Researcher: The target is the molecular chaperone Tir from an Ignavibacteria bacterium: MQSEQLNIKNLVEEACEILNTKYSVEEDVYLIEVTTEEDNSVEVSIYQSIDSFDVEKIDCTVTIGPIVKNLDLLYTFLKNNFELDYGSFAIINEDGVDLLIMVDSLLLESCSAEDLASVVLYMAEVSHDTEALLMKYS

The starting design is a 94-residue minibinder: GRRRTVDELREEMRKRRNKVLILIKLMIKARAGVKRLKEAIADIFKQVVSEKGALDDDMLKEIYDKLKAELPDNPFVKGLTYEEFKRLYDEAKQ

This is the structural model for those sequences.
Amino acid sequence: MQSEQLNIKNLVEEACEILNTKYSVEEDVYLIEVTTEEDNSVEVSIYQSIDSFDVEKIDCTVTIGPIVKNLDLLYTFLKNNFELDYGSFAIINEDGVDLLIMVDSLLLESCSAEDLASVVLYMAEVSHDTEALLMKYS
Amino acid sequence: GRRRTVDELREEMRKRRNKVLILIKLMIKARAGVKRLKEAIADIFKQVVSEKGALDDDMLKEIYDKLKAELPDNPFVKGLTYEEFKRLYDEAKQ
Repeated sequence: MQSEQLNIKNLVEEACEILNTKYSVEEDVYLIEVTTEEDNSVEVSIYQSIDSFDVEKIDCTVTIGPIVKNLDLLYTFLKNNFELDYGSFAIINEDGVDLLIMVDSLLLESCSAEDLASVVLYMAEVSHDTEALLMKYS
Repeated sequence: GRRRTVDELREEMRKRRNKVLILIKLMIKARAGVKRLKEAIADIFKQVVSEKGALDDDMLKEIYDKLKAELPDNPFVKGLTYEEFKRLYDEAKQ
């Protein structure tokens, strides 16, 4: 009998079964290794959080790489957020370096393993597809 | 219902993923003011379509409409008809 408590670990385990991959855990963050169609490895970070309404959610993040303050580049990523099936491009600053990332959130109570697998796979594939564009502007 | 495999998930998302990649690449080139935009379009189509897979006709039209809407005053985009855009795509598919 499954516990009445919602459980991110079980979701991640089942999503990894769907994706034919593995995960590791570091400080309560699940790190799923996704092999893209081009045989590149992308790490997707998954962790549980609580929104401002006290609702449990799952946060998914992929770091793509450093991004420069080029107006055409930044505007293009922002405009294309509307075109994504899952996730959004975002910029964080770590130790003075702006990093392009993708982020998404799923409600823990309604998220199936297949939902998580779909989001994780999509974010990994799109992140890999766009990585070369950042290198071109570096 | 039956759980989809990773290969099924990847196939279901492929066309929409390719659309986004093409949009990003095209908008970057057009915004930078590339003088040979038709050549850039053909190269992008060949790179994405022949290596990653084709698009639906509706997605191709959507890409064109978005390019025109985002860059209405760009001289290289302004002169680009959908017929030319589709011809470049069809040639890249072959």

Where do they meet?

Modeller: The binder's helix 1 crosses a mostly helical site. The target offers acidic side chains, including E37, E38, E83, D85, E125 and D129, and nonpolar patches around L73, L121 and L133. All structures and outcomes here are computed predictions, unverified by measurement. Each round mutates the best design so far, the working design.

Researcher: What's the likely effect of R16I?

Modeller: Likely a large loss in binding. R16, on helix 1, forms a salt bridge with the target's D85. Isoleucine removes the charge and adds a branched, greasy side chain. The variant cannot be placed reliably, so which change matters is unclear.

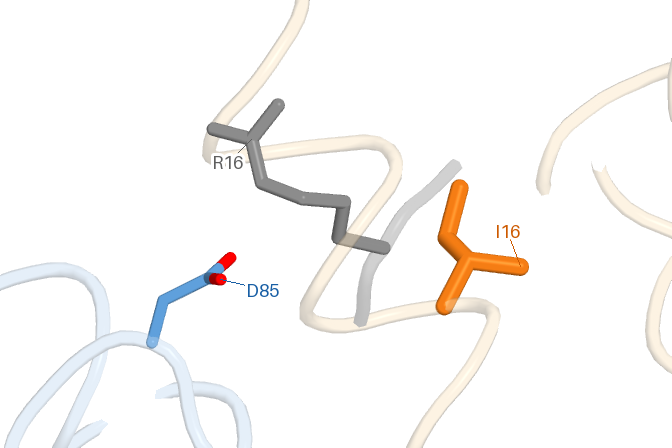
R16I overlaid on the earlier pose near target D85, with the old side chain gray, the new orange and target residues blue. The close-ups each come from a single predicted structure, whose polar contacts are dashed; the description keeps to bonds found in a majority of the models.

Researcher: Is R10K with E62R an upgrade for binding?

Modeller: No, it's a predicted downgrade, with an uncertain pose. R10, on helix 1, hydrogen-bonds to the target's T35 backbone, pairs with its E125 and rests on its E37 and L121. Lysine may not sustain that network. On helix 3, E62R removes an acid near target E83, which looks helpful but isn't tested alone.

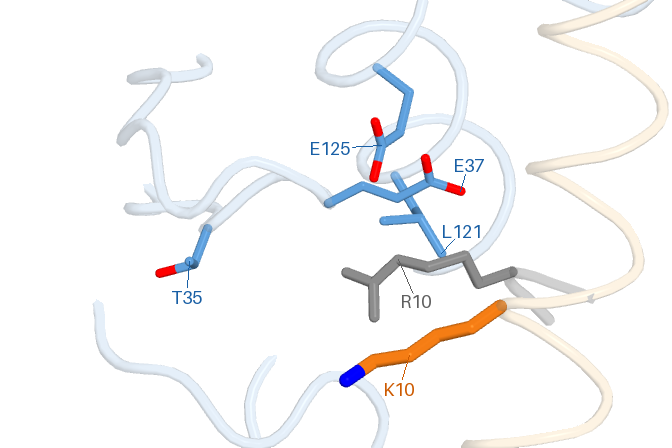
R10K with target T35, E37, L121 and E125.

Researcher: Say whether M13E with L21Y raises binding.

Modeller: It doesn't; predicted binding falls sharply, and no dependable pose emerges. On helix 1, M13 lies against target L121 and Y122, and L21 against target D129. Burying a charge on the nonpolar patch could be costly, as could fitting in a bulky tyrosine.

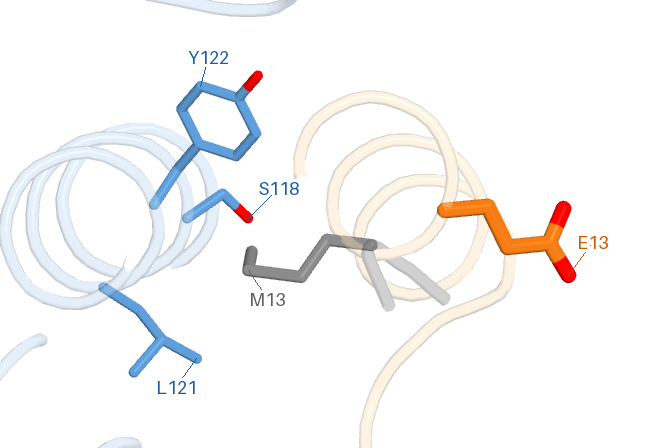
M13E overlaid on the earlier pose, with target S118, L121 and Y122.

Researcher: Is the effect of L23N with M27Q on affinity positive, negative, or null?

Modeller: Strongly negative, in the prediction. On helix 1, L23 leans on target E83, while M27 only grazes target T76 and N80. Asparagine is polar and a poor helix former, so I suspect L23N, but the new contacts can't be resolved.

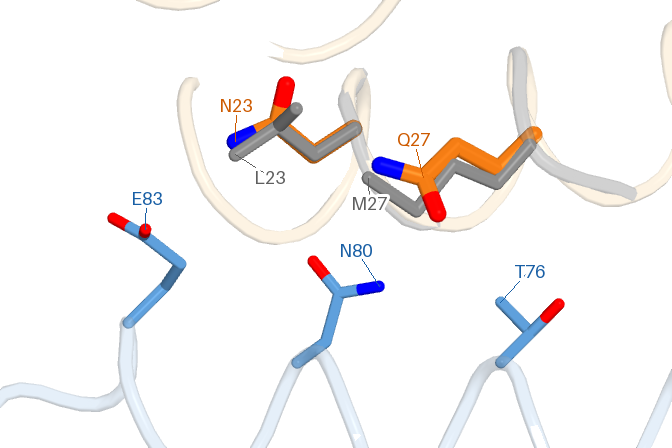
M27Q and L23N with target T76, N80 and E83.

Researcher: Quick question: does R10T with L23S make it bind better?

Modeller: No, it's expected to bind far worse. There's no trustworthy pose, but threonine is probably too short to reach target T35 and E125, and serine offers little to cover target E83. The start remains the working design.

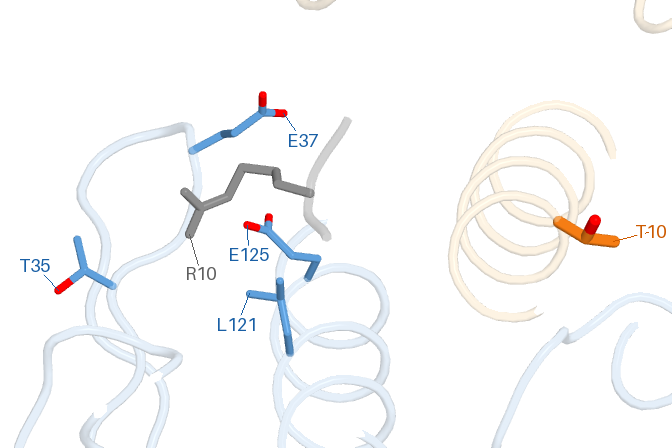
R10T overlaid on the earlier pose, with target T35, E37, L121 and E125.

Researcher: Judge the E51R variant: does binding drop?

Modeller: No, predicted binding climbs. E51, in a binder loop, has no lasting contact, whereas arginine forms salt bridges with target E38 and D129, taking them over from the binder's K52. The binder's I24 also loses touch with target F77. The gain plausibly comes from turning a negative charge positive beside an acidic patch. E51R is carried forward.

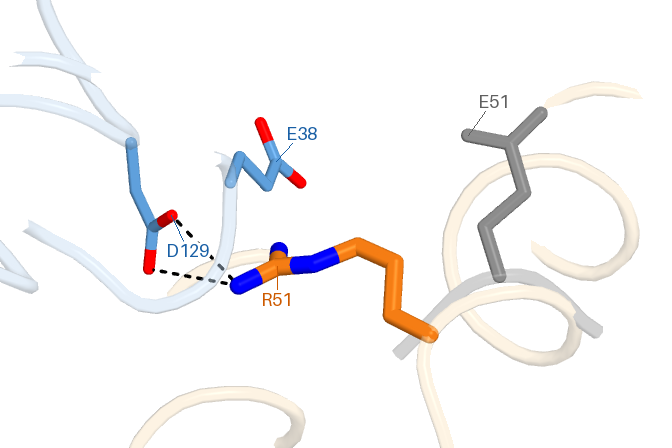
E51R with target E38 and D129.

Researcher: What's the likely effect of V6Y with V20E?

Modeller: Likely a large loss in binding, with no clear placement. On helix 1, V6 nestles against target L19 and L121 and shares a backbone hydrogen bond with target I18. V20 meets target E83 and L84. Tyrosine may crowd the first spot, and glutamate may be repelled at the second.

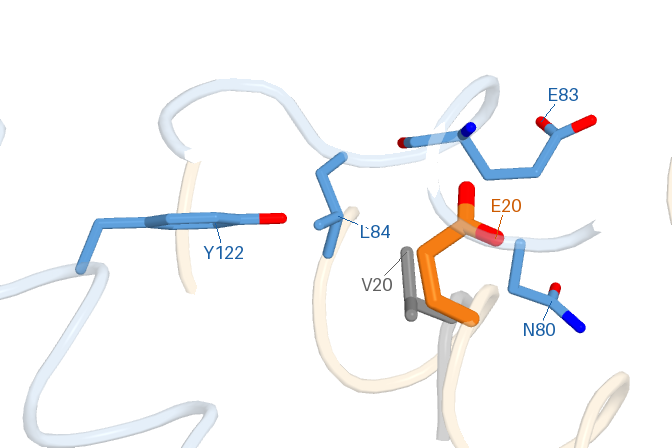
V20E overlaid on the earlier pose, with target N80, E83, L84 and Y122.

Researcher: Is K25F with Q47H an upgrade over the working design?

Modeller: Yes, a large predicted upgrade, and both are kept. K25, on helix 1, touches only target L133, while phenylalanine spans T130, L133 and L134. On helix 2, H47 reaches target L133 where glutamine had no regular partner. Better cover of this nonpolar patch probably helps, though neither mutation can be credited alone.

Elsewhere, binder R17, I24 and K29 gain contact with target V126, F77 and Y137, respectively. Binder I28 leaves target L133 and Y137, and R51 loses its bridge to target E38.

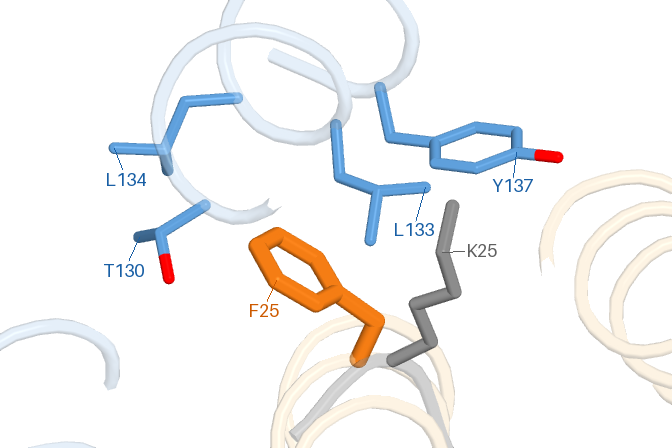
K25F with target T130, L133, L134 and Y137.

Researcher: Say whether R16G raises binding.

Modeller: It doesn't; modelled binding is flat, and R16 stays. Glycine gives up the salt bridge and scarcely reaches target D85, so that bridge looks dispensable here. The R16I loss may reflect isoleucine's shape, or an earlier design less tolerant of change.

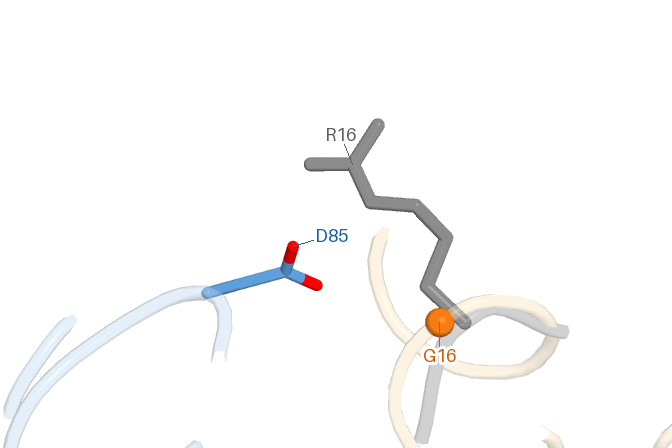
R16G with target D85.

Researcher: Is the effect of R17E with V20A positive, negative, or null?

Modeller: Strongly negative for computed affinity. R17, on helix 1, bridges target E37, E125 and D129. Glutamate keeps the packing but loses those bridges and puts like charge near the last two, a likely penalty. Alanine at binder position 20 also loses target L84, which may contribute.

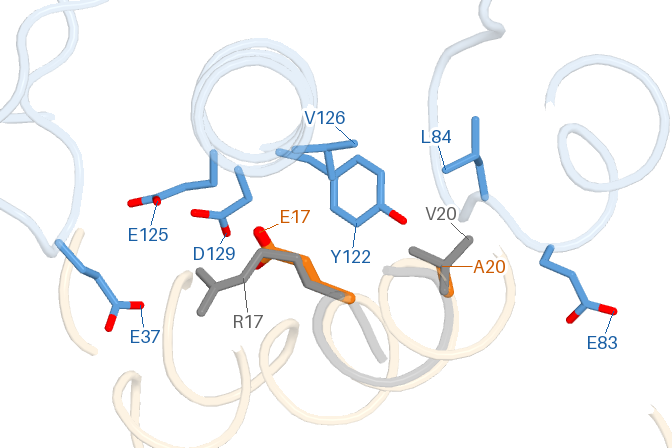
R17E and V20A with target E37, E83, L84, Y122, E125, V126 and D129.

Researcher: Does L21I with M27Q make it bind better?

Modeller: Yes, predicted binding goes up, and both join the working design. I21 keeps leucine's contact with target D129 but drops L133. Where methionine made only glancing contact, Q27 settles against target T76 and hydrogen-bonds to N80. Binder R51 also regains target E38. An amide plausibly suits that polar spot, though this round doesn't isolate it. The result also points toward L23N as the problem when it accompanied M27Q.

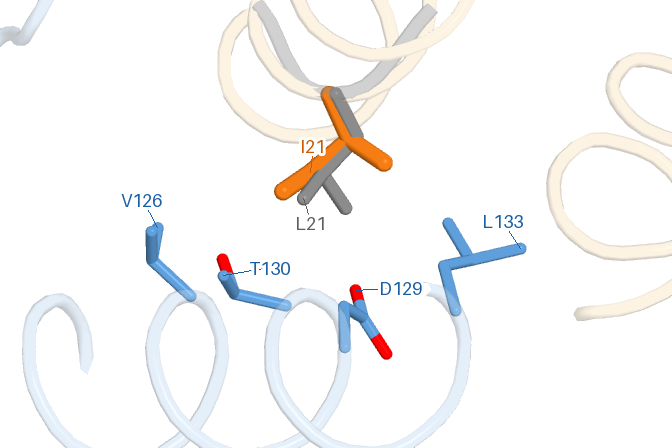
L21I with target V126, D129, T130 and L133.

Researcher: Judge R17E with A40M: does binding drop?

Modeller: Yes, it's predicted to drop steeply. M40, on helix 2, rests against target Y137, which alanine hardly reached, and other contacts shift both ways. But E17 again faces target E125 and D129 with the same charge. Two large losses sharing R17E suggest that this cluster needs a positive partner.

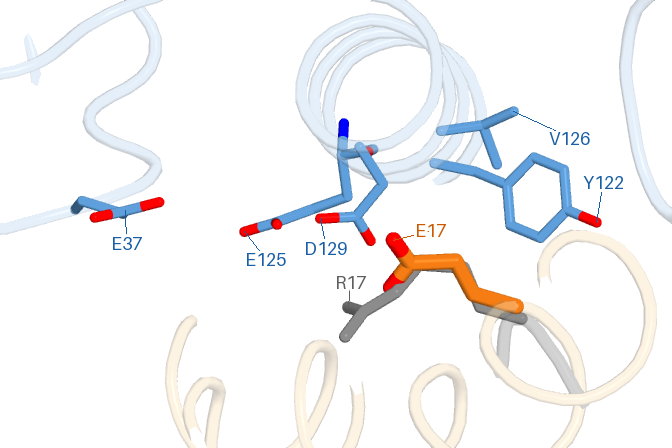
R17E with target E37, Y122, E125, V126 and D129.

Researcher: What's the likely effect of M13F?

Modeller: Likely no real change, so M13 stays. Phenylalanine still covers target L121 and Y122 but loses S118, while binder L9 picks up target A117. Either nonpolar side chain seems to serve.

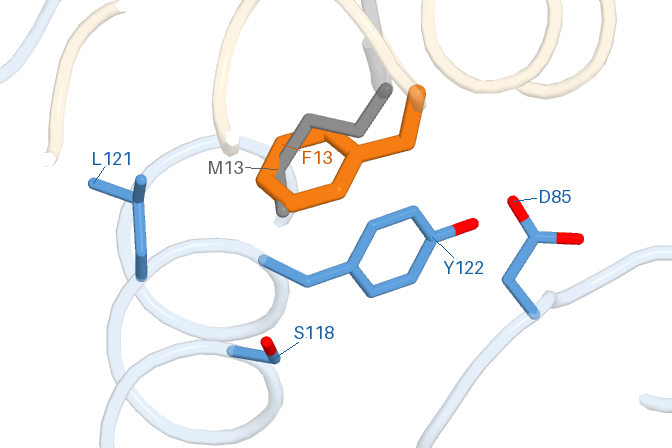
M13F with target D85, S118, L121 and Y122.

Researcher: Is A40E with R51K an upgrade?

Modeller: No, it's a predicted sideways move, and isn't kept. Binder position 40 goes from brushing target Y137 to no stable contact. K51 loses arginine's bridges to target E38 and D129, so the contacts alone don't explain the tie. Perhaps E51R helps mainly through charge, without needing particular bridges.

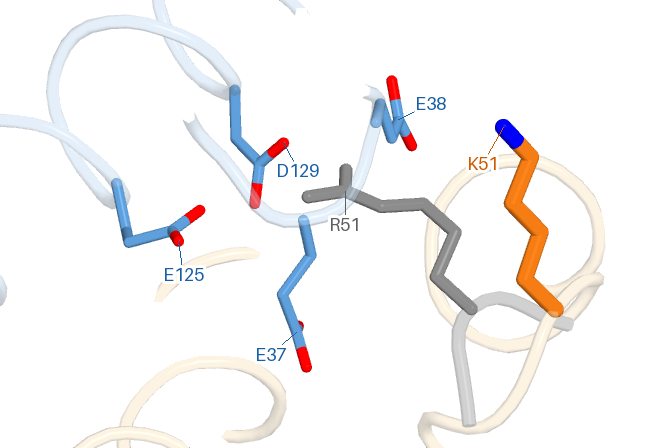
R51K with target E37, E38, E125 and D129.

Researcher: Say whether F25M with D43E raises binding.

Modeller: It doesn't; it lowers predicted binding. M25 holds target L133 but loses T130 and L134. On helix 2, E43 lacks aspartate's contact with target Y137, and neighbouring I44 loses it too. Thinner packing here is a plausible cause, and either mutation could be responsible.

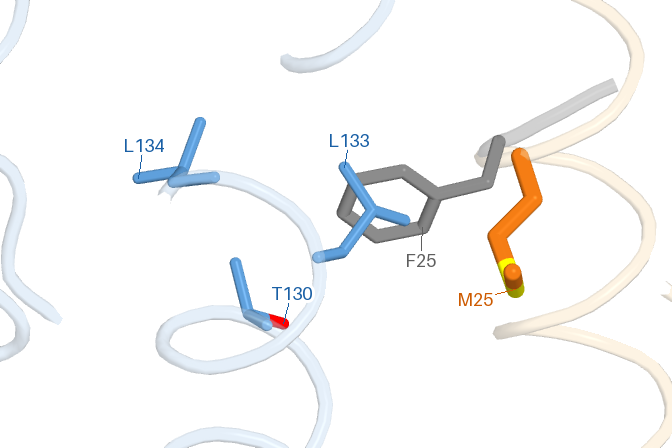
F25M with target T130, L133 and L134.

Researcher: Is the effect of R4H with I28N positive, negative, or null?

Modeller: Negative for expected affinity. In the binder's opening loop, H4 trades arginine's salt bridge with target E114 for a hydrogen bond. On helix 1, I28 fits against target L73, T76 and F77, whereas asparagine only skims the first two. Both the weaker charge pairing and the lost nonpolar contact may matter.

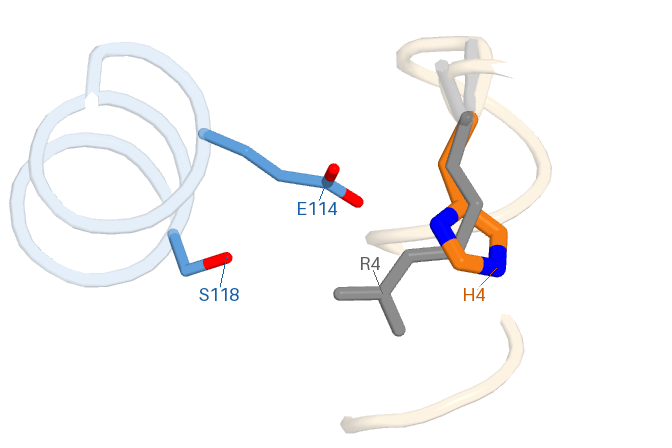
R4H with target E114 and S118.

Researcher: Which design comes out best?

Modeller: The one carrying L21I, K25F, M27Q, Q47H and E51R, with a confidently modelled interface and far better predicted binding than the start: GRRRTVDELREEMRKRRNKVIILIFLQIKARAGVKRLKEAIADIFKHVVSRKGALDDDMLKEIYDKLKAELPDNPFVKGLTYEEFKRLYDEAKQ

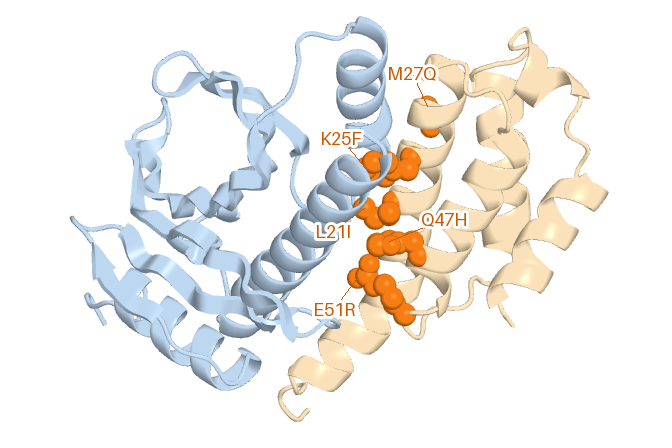
The final complex, target pale blue and binder pale orange, with side chains changed from the start as orange spheres.

Researcher: What does this target want from a binder?

Modeller: The predictions favor a long helix that meets acids with positive charge and covers the nonpolar patches between them. On the binder, that means arginine at 17 and probably 10, facing the target's E37, E125 and D129 cluster, and arginine or lysine at 51. They favor F25 with H47 over target L133, and I21 together with Q27, whose amide reaches target N80. Position 13 takes methionine or phenylalanine, while 6, 20, 23 and 28 appear to suit aliphatic side chains.

They disfavor acids at binder positions 13, 17, 20 and 51, small polar residues at 23 and 28, and isoleucine at 16, although the salt bridge there seems optional. Most of these preferences come from paired mutations, so each position's share remains an inference.